Mutating a minibinder against ribosomal RNA large subunit methyltransferase H

The target is bacterial ribosomal RNA large subunit methyltransferase H: MKLHVISVGRLREAYFKAACDEYASRIRHYLPLEELEVPSATGDIGNGSGHGALRVEGESILRQVPKSSKLIAMDVRGERFTSEQVSQLLQAEMSASTQHLVFAIGGAWGLSPQLLETANLRLSLSSMTFPHELARLVLLEQIYRALTIWRGLPYHK

The starting binder and first baseline: GREERIRRILEEMEATRDLLRLVREVLRAFQREYRELRRRGDNGRKAREVKFSIEILRSIIRYYQRYLRRLERALQ

Folding the sequences together gives this model.
Amino acid sequence: MKLHVISVGRLREAYFKAACDEYASRIRHYLPLEELEVPSATGDIGNGSGHGALRVEGESILRQVPKSSKLIAMDVRGERFTSEQVSQLLQAEMSASTQHLVFAIGGAWGLSPQLLETANLRLSLSSMTFPHELARLVLLEQIYRALTIWRGLPYHK
Amino acid sequence: GREERIRRILEEMEATRDLLRLVREVLRAFQREYRELRRRGDNGRKAREVKFSIEILRSIIRYYQRYLRRLERALQ
Repeated sequence: MKLHVISVGRLREAYFKAACDEYASRIRHYLPLEELEVPSATGDIGNGSGHGALRVEGESILRQVPKSSKLIAMDVRGERFTSEQVSQLLQAEMSASTQHLVFAIGGAWGLSPQLLETANLRLSLSSMTFPHELARLVLLEQIYRALTIWRGLPYHK
Repeated sequence: GREERIRRILEEMEATRDLLRLVREVLRAFQREYRELRRRGDNGRKAREVKFSIEILRSIIRYYQRYLRRLERALQ
């Protein structure tokens, strides 16, 4: 199974990039991981309506989703999972021989309705929104933590 | 054997300390932003979001501090 994290926009602050890169490196000890950034349709300005930017961003994400994927949309209104439930999710998809497990993170306006409707699961990181650079860090940490729960530490194998 | 297990535990402890350093740097950036918002008297949605982000980052740090202590105990 290959993991994919598809995010709108890029990490601007060096400390976010460093922390996210470390978690991604740790995840890669367990599973292949691809990280993709799609362009923000309006940047982080947010002056227009959300609908045009959301549609463009959603289409850009969906074009990057491999065929035969399970798509997980990161959504504040989604289902809250514990770290053990995230671990059980990863285990279930591996047992089902899922080829691609894809996590999508929206920009300032969230994810498009089309993408949310297409997703196999809507997953919440918290009851409140994060700045989306932090949302990316939190997602990578949760994936790593779930993998350590599933397999234990890399040295225990 | 025992020597290989100890070496692997020590390597994971070092990697965990490096991870904590990076996450603490992120936390400090959010704490600075929160102090700035409070200094300006801003108690709106942004201030609440930053405060919640601090709580999440502290929770992550506490998890890996406990993990580090478990690794330390495992060196026996």

All structures and binding outcomes here are computed predictions, and none has been measured.

1. Problem: What happens when the binder takes R5Y in helix 1 and Y63W in helix 2? Solution: The modelled interaction gets much stronger, and both mutations enter the baseline. R5 had no steady partner, whereas Y5 rests against target H156. W63 lies against target R145 as the tyrosine did, and its larger ring may cover that side chain better. This round cannot divide the credit between them.

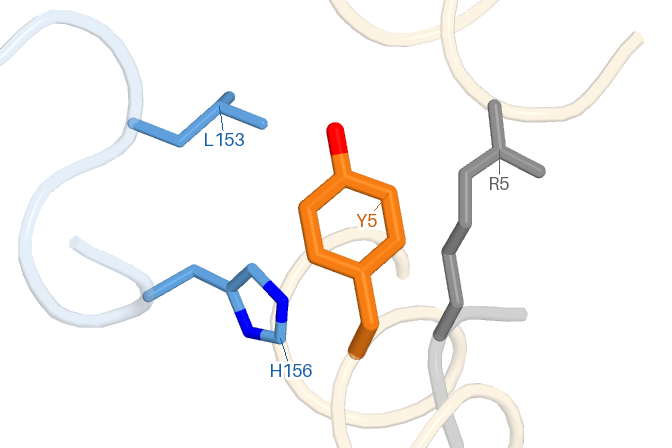
R5Y beside target L153 and H156, with the old side chain gray, the new one orange and the target's residues blue. Dashes in these pictures mark polar contacts in a single prediction; the text goes by what most predictions agree on, which may be fewer bonds.

2. Problem: How does the binder fare with Y5P in helix 1 and I56P in helix 2? Solution: Computed binding goes down sharply, and the baseline stays. Y5 lay against target H156 and I56 only grazed target V138, but the variant cannot be placed reliably on the target. Proline lacks the backbone NH that a helix uses for hydrogen bonding, so damage to the binder's own structure is a plausible cause.

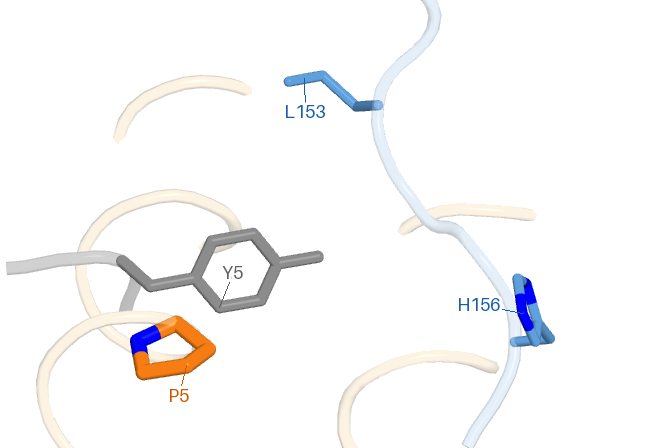
Y5P with target L153 and H156.

3. Problem: What does V26K, in binder helix 1, do? Solution: It brings a large predicted loss and is dropped. V26 sits against target Y15, F16 and L137, and with lysine there the model finds no convincing binding mode. A long, charged side chain probably suits this hydrophobic patch far less than a compact, nonpolar one.

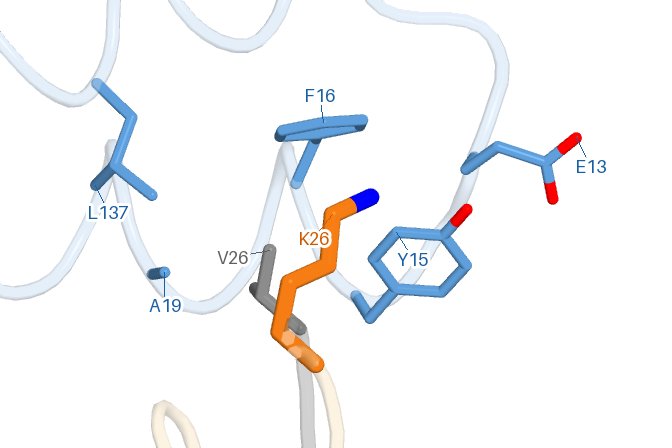
V26K, laid onto the baseline pose, with target E13, Y15, F16, A19 and L137.

4. Problem: What follows from Y5N and L19D in binder helix 1, plus W63Q in helix 2? Solution: The variant is a far poorer predicted binder and is set aside. The old side chains met target H156 (Y5), E22, Y23 and R26 (L19), and R145 (W63). With all three smaller or more polar, placement becomes uncertain. Lost packing surface is a likely reason, and D19 might also repel target E22, but no single mutation can be blamed.

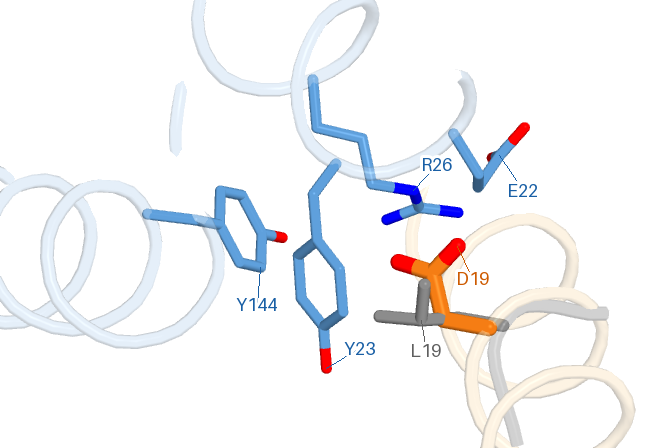
L19D, overlaid on the baseline pose, with target E22, Y23, R26 and Y144.

5. Problem: How do E12L in binder helix 1 and E49A and Y64F in helix 2 affect the complex? Solution: They are predicted to destabilize it greatly, so none is kept. E12, E49 and Y64 formed hydrogen bonds with target Y144, T129 and E141, respectively. None of the replacement side chains can do so, and no dependable pose emerges. One or more of these polar groups may matter, though the round does not say which.

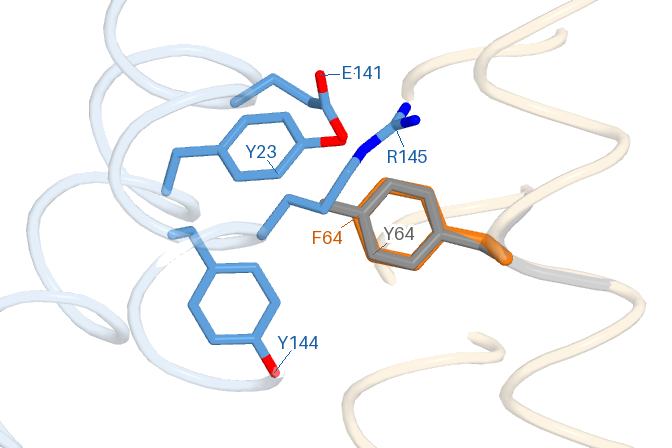
Y64F, laid onto the baseline pose, with target Y23, E141, Y144 and R145.

6. Problem: What is the effect of E12R alone, in binder helix 1? Solution: The modelled interaction gets much weaker, leaving the baseline as it is. E12 hydrogen-bonds to target Y144 and, in the starting design, formed a salt bridge with target R26. The arginine variant has no trustworthy docked position. Reversing the charge presumably removes a hydrogen-bond acceptor and sets two positive groups close together.

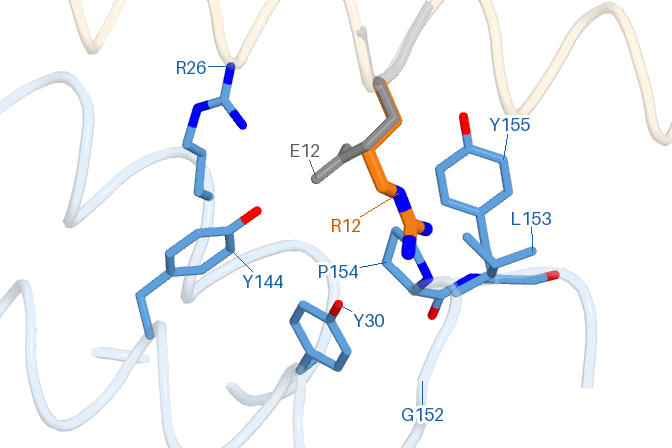
E12R, overlaid on the baseline pose, with nearby target residues including R26, Y30 and Y144.

7. Problem: What comes of I60R in binder helix 2? Solution: Computed binding falls steeply, and isoleucine stays. I60 rests against target E141, so a salt bridge might seem within reach, yet the model cannot dock the variant with confidence. Arginine may be too long for the space or too near target R145. A neighboring acid does not guarantee that a base will fit.

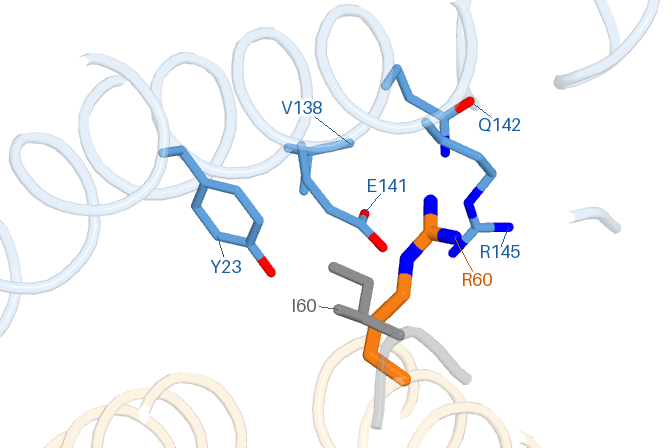
I60R with target Y23, V138, E141, Q142 and R145.

8. Problem: How does the binder respond to R70A in helix 2? Solution: It becomes a much better predicted binder, and A70 joins the baseline. R70 had no lasting contact, while alanine tucks against target P154. Elsewhere, binder L19 reaches target Y144, A15 trades its backbone hydrogen bond to target R26 for packing, and D18 comes close to the like-charged target E22. Removing a bulky charge may let the target's C-terminal loop settle against the binder.

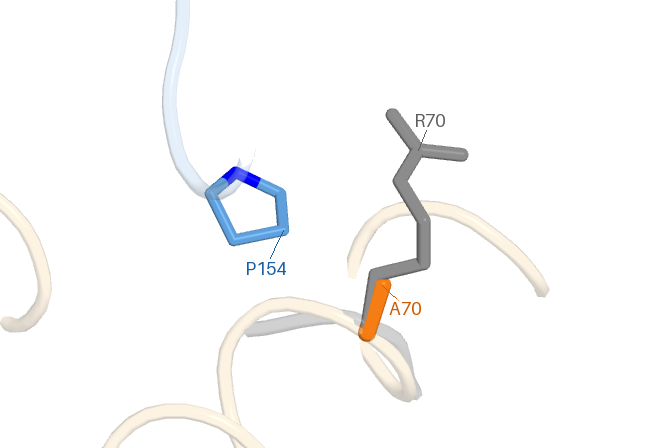
R70A with target P154.

9. Problem: What does E55D change in binder helix 2? Solution: Computed binding stays about level, and the mutation is not adopted. Neither acid makes a steady contact with the target, which likely explains why shortening the side chain matters so little.

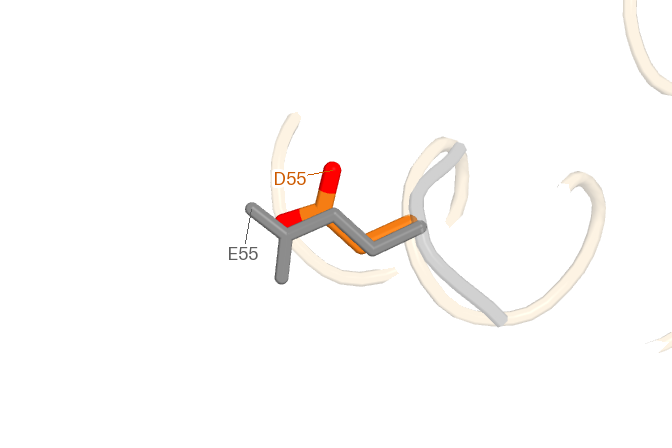
E55D, with no target residue close enough to be drawn.

10. Problem: What results from E49M in binder helix 2? Solution: There is a predicted gain, and M49 is carried forward. In this baseline E49 only brushes target T129. Methionine instead lies against target F130 and P131, and binder I56 also picks up F130. A flexible, nonpolar side chain seems to match this hydrophobic loop better than a carboxylate.

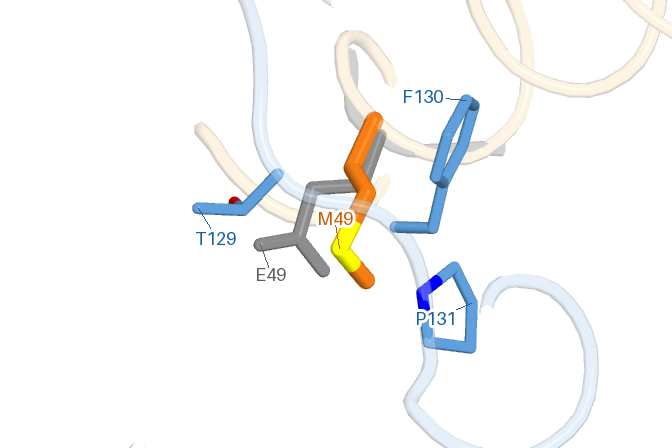
E49M with target T129, F130 and P131.

11. Problem: What do Y5F in binder helix 1 and Y64H in helix 2 do together? Solution: The modelled interaction is essentially unchanged, so the baseline stands. Y5 touched target L153 and K157 and hydrogen-bonded to the P154 backbone, while F5 rests on H156. H64 keeps the packing against target Y23 and E141, loses Y144, and moves its hydrogen bond from E141 to Y23. A few contacts elsewhere also lapse. Both sites appear to accept another ring, although opposing effects could be cancelling.

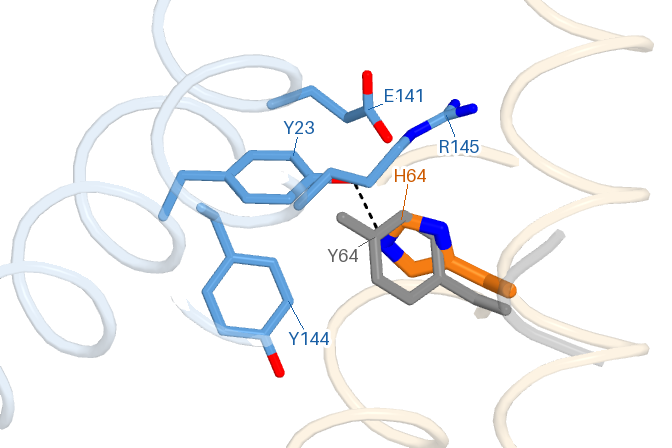
Y64H with target Y23, E141, Y144 and R145.

12. Problem: What is the outcome of E12T and V26W, both in binder helix 1? Solution: The pair gives a large predicted loss and is discarded. T12 has no steady partner, giving up the salt bridge to target R26 and the hydrogen bond to Y144. W26 leaves target Y15, F16 and L137 for A19, E22 and Y23, and the whole binder shifts. Tryptophan may be too big for the valine's site, but the missing glutamate could contribute as well.

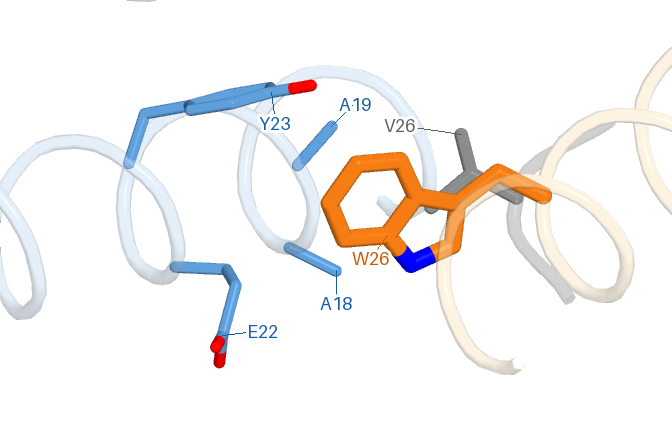
V26W with target A18, A19, E22 and Y23, the old binder laid onto the new pose.

13. Problem: How does R8M, in binder helix 1, compare with the baseline? Solution: It is about as good a predicted binder and is not taken up in this round. Both side chains lie against target L153, suggesting that this contact uses the nonpolar stem rather than the charge. Binder Y5 and Y67 lose hydrogen bonds to the target backbone with little net effect.

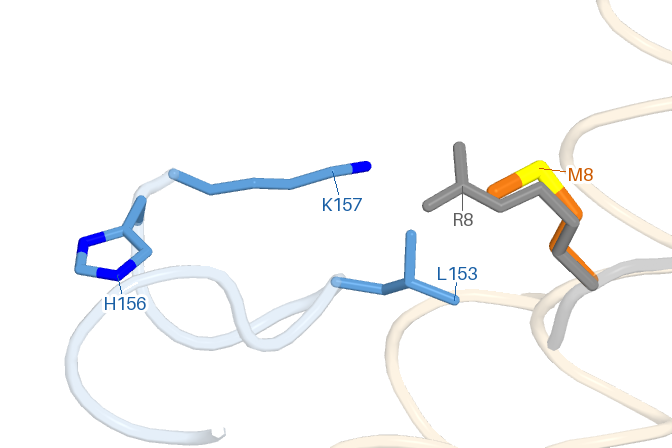
R8M with target L153, H156 and K157.

14. Problem: What happens with Y5D and I9L in binder helix 1 and F52T in helix 2? Solution: Computed binding goes far down, and all three are rejected. D5 loses the tyrosine's hold on target L153, P154 and K157. L9 merely skims P154, where I9 sat against both it and L153. T52 keeps target M128 but loses S126 and F130. Packing thins at both ends of the interface, and a few new contacts elsewhere apparently cannot compensate.

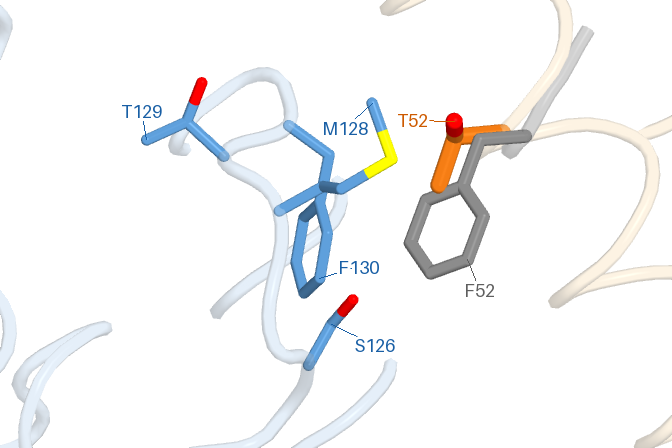
F52T with target S126, M128, T129 and F130.

15. Problem: What difference does L19I make in binder helix 1? Solution: There is no appreciable predicted gain or loss, and leucine remains. Isoleucine keeps the contacts with target Y23 and Y144 while giving up E22 and R26. Nonpolar packing against the two tyrosines may be what counts here.

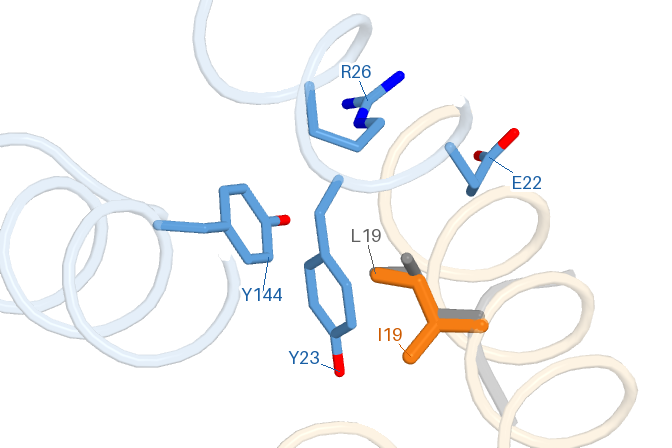
L19I with target E22, Y23, R26 and Y144.

16. Problem: How does W63F, in binder helix 2, affect the complex? Solution: It is predicted to destabilize the complex substantially, so W63 stays. Both rings lie against target R145, so that contact alone does not explain the result. Binder Y5 loses its hydrogen bond to the target P154 backbone and Y67 leaves T148, while A70 gains Y155. Tryptophan's broader surface may help hold this region together, consistent with its replacing tyrosine in round 1.

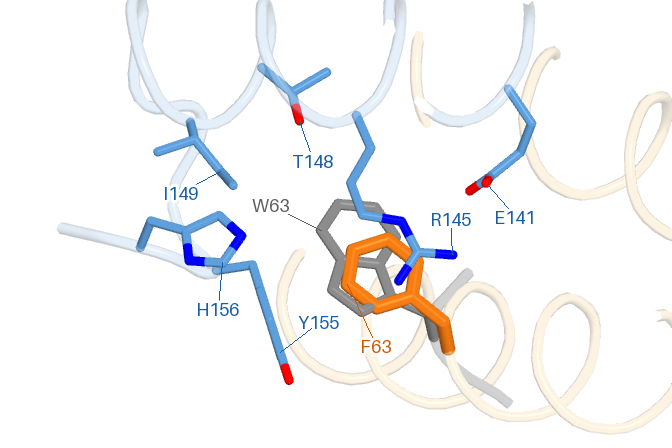
W63F with nearby target residues including R145, T148 and Y155.

17. Problem: What comes of R8M in binder helix 1 with Y64R and R69Q in helix 2? Solution: The modelled interaction gets stronger, and all three enter the baseline. R64 turns the tyrosine's hydrogen bond with target E141 into a salt bridge, keeping Y144 but leaving Y23. M8 still meets target L153, and position 69 has no steady contact before or after. Binder E12 adds a hydrogen bond to target Y30 and R66 reaches H156, while a few other contacts fade. Since R8M alone was neutral, the salt bridge is the likeliest contributor, but it is not tested separately.

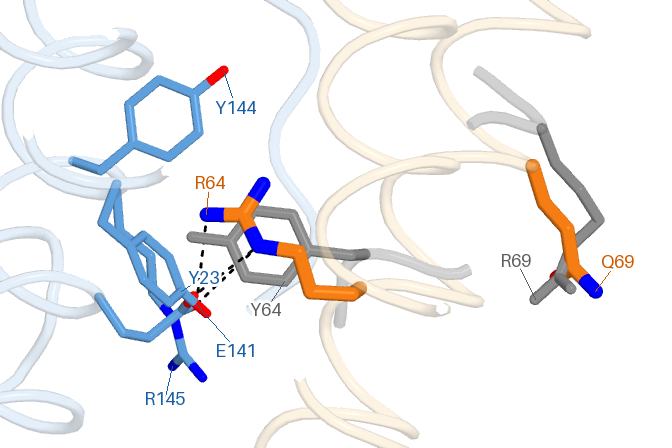
Y64R and R69Q with target Y23, E141, Y144 and R145.

18. Problem: How does the binder fare with L19I in helix 1 and L57Y and Y67Q in helix 2? Solution: It is a much poorer predicted binder, and the baseline holds. I19 keeps target Y23 and Y144 but loses E22. Y57 adds target L137 to the existing L134 contact, while binder F30 loses P131. Q67 meets target Y155 in place of T148 and P154. L19I was neutral on an earlier baseline, so crowding at 57 or the missing ring at 67 is the more probable cause.

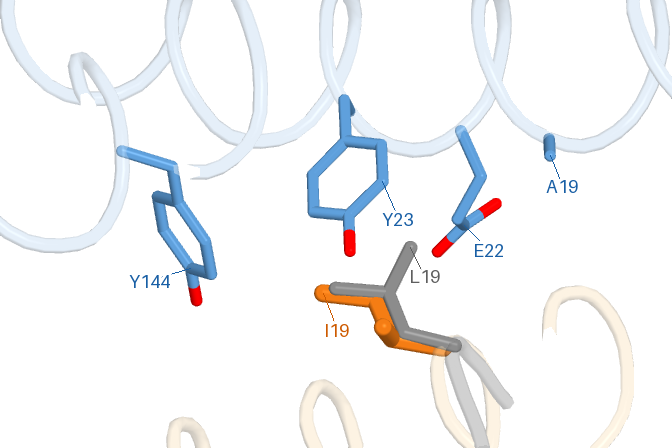
L19I with target A19, E22, Y23 and Y144.

The best design comes from round 17. It carries R5Y, R8M, E49M, Y63W, Y64R, R69Q and R70A, and is a far better predicted binder than the start.

Its sequence: GREEYIRMILEEMEATRDLLRLVREVLRAFQREYRELRRRGDNGRKARMVKFSIEILRSIIRWRQRYLQALERALQ

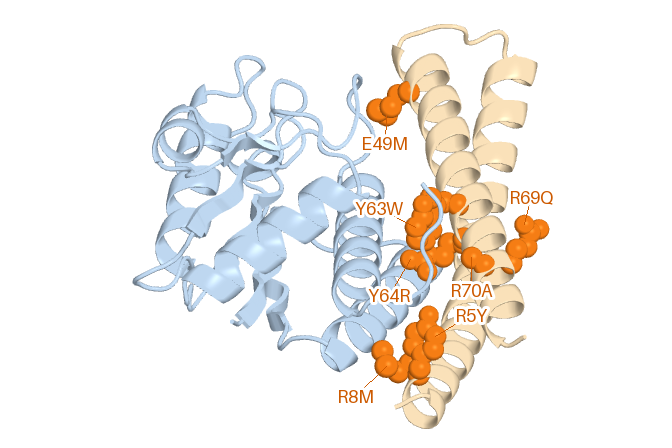
The whole final complex, with the target pale blue, the binder pale orange and side chains that differ from the start as orange spheres.

The predictions favor broad nonpolar packing supported by well-placed charges. On binder helix 1, they favor glutamate at 12 for target R26, Y30 and Y144, leucine or isoleucine at 19 for Y23 and Y144, and compact valine at 26 for Y15 and F16. Binder F30, never varied, covers target F16, P131 and L134.

On binder helix 2, they favor methionine at 49 for target F130 and P131, isoleucine at 60 against E141, tryptophan at 63 against R145, and small alanine at 70. Evidence from combined mutations also supports arginine at 64 for target E141 and keeping F52, L57 and Y67. Binder positions 8 and 55 tolerate the changes tried.

The predictions argue against positive charge at binder positions 12, 26 and 60 and a smaller ring at 63. Less certainly, they disfavor proline in the helices, a bulky ring at 26, and small polar residues in place of those that pack against the target.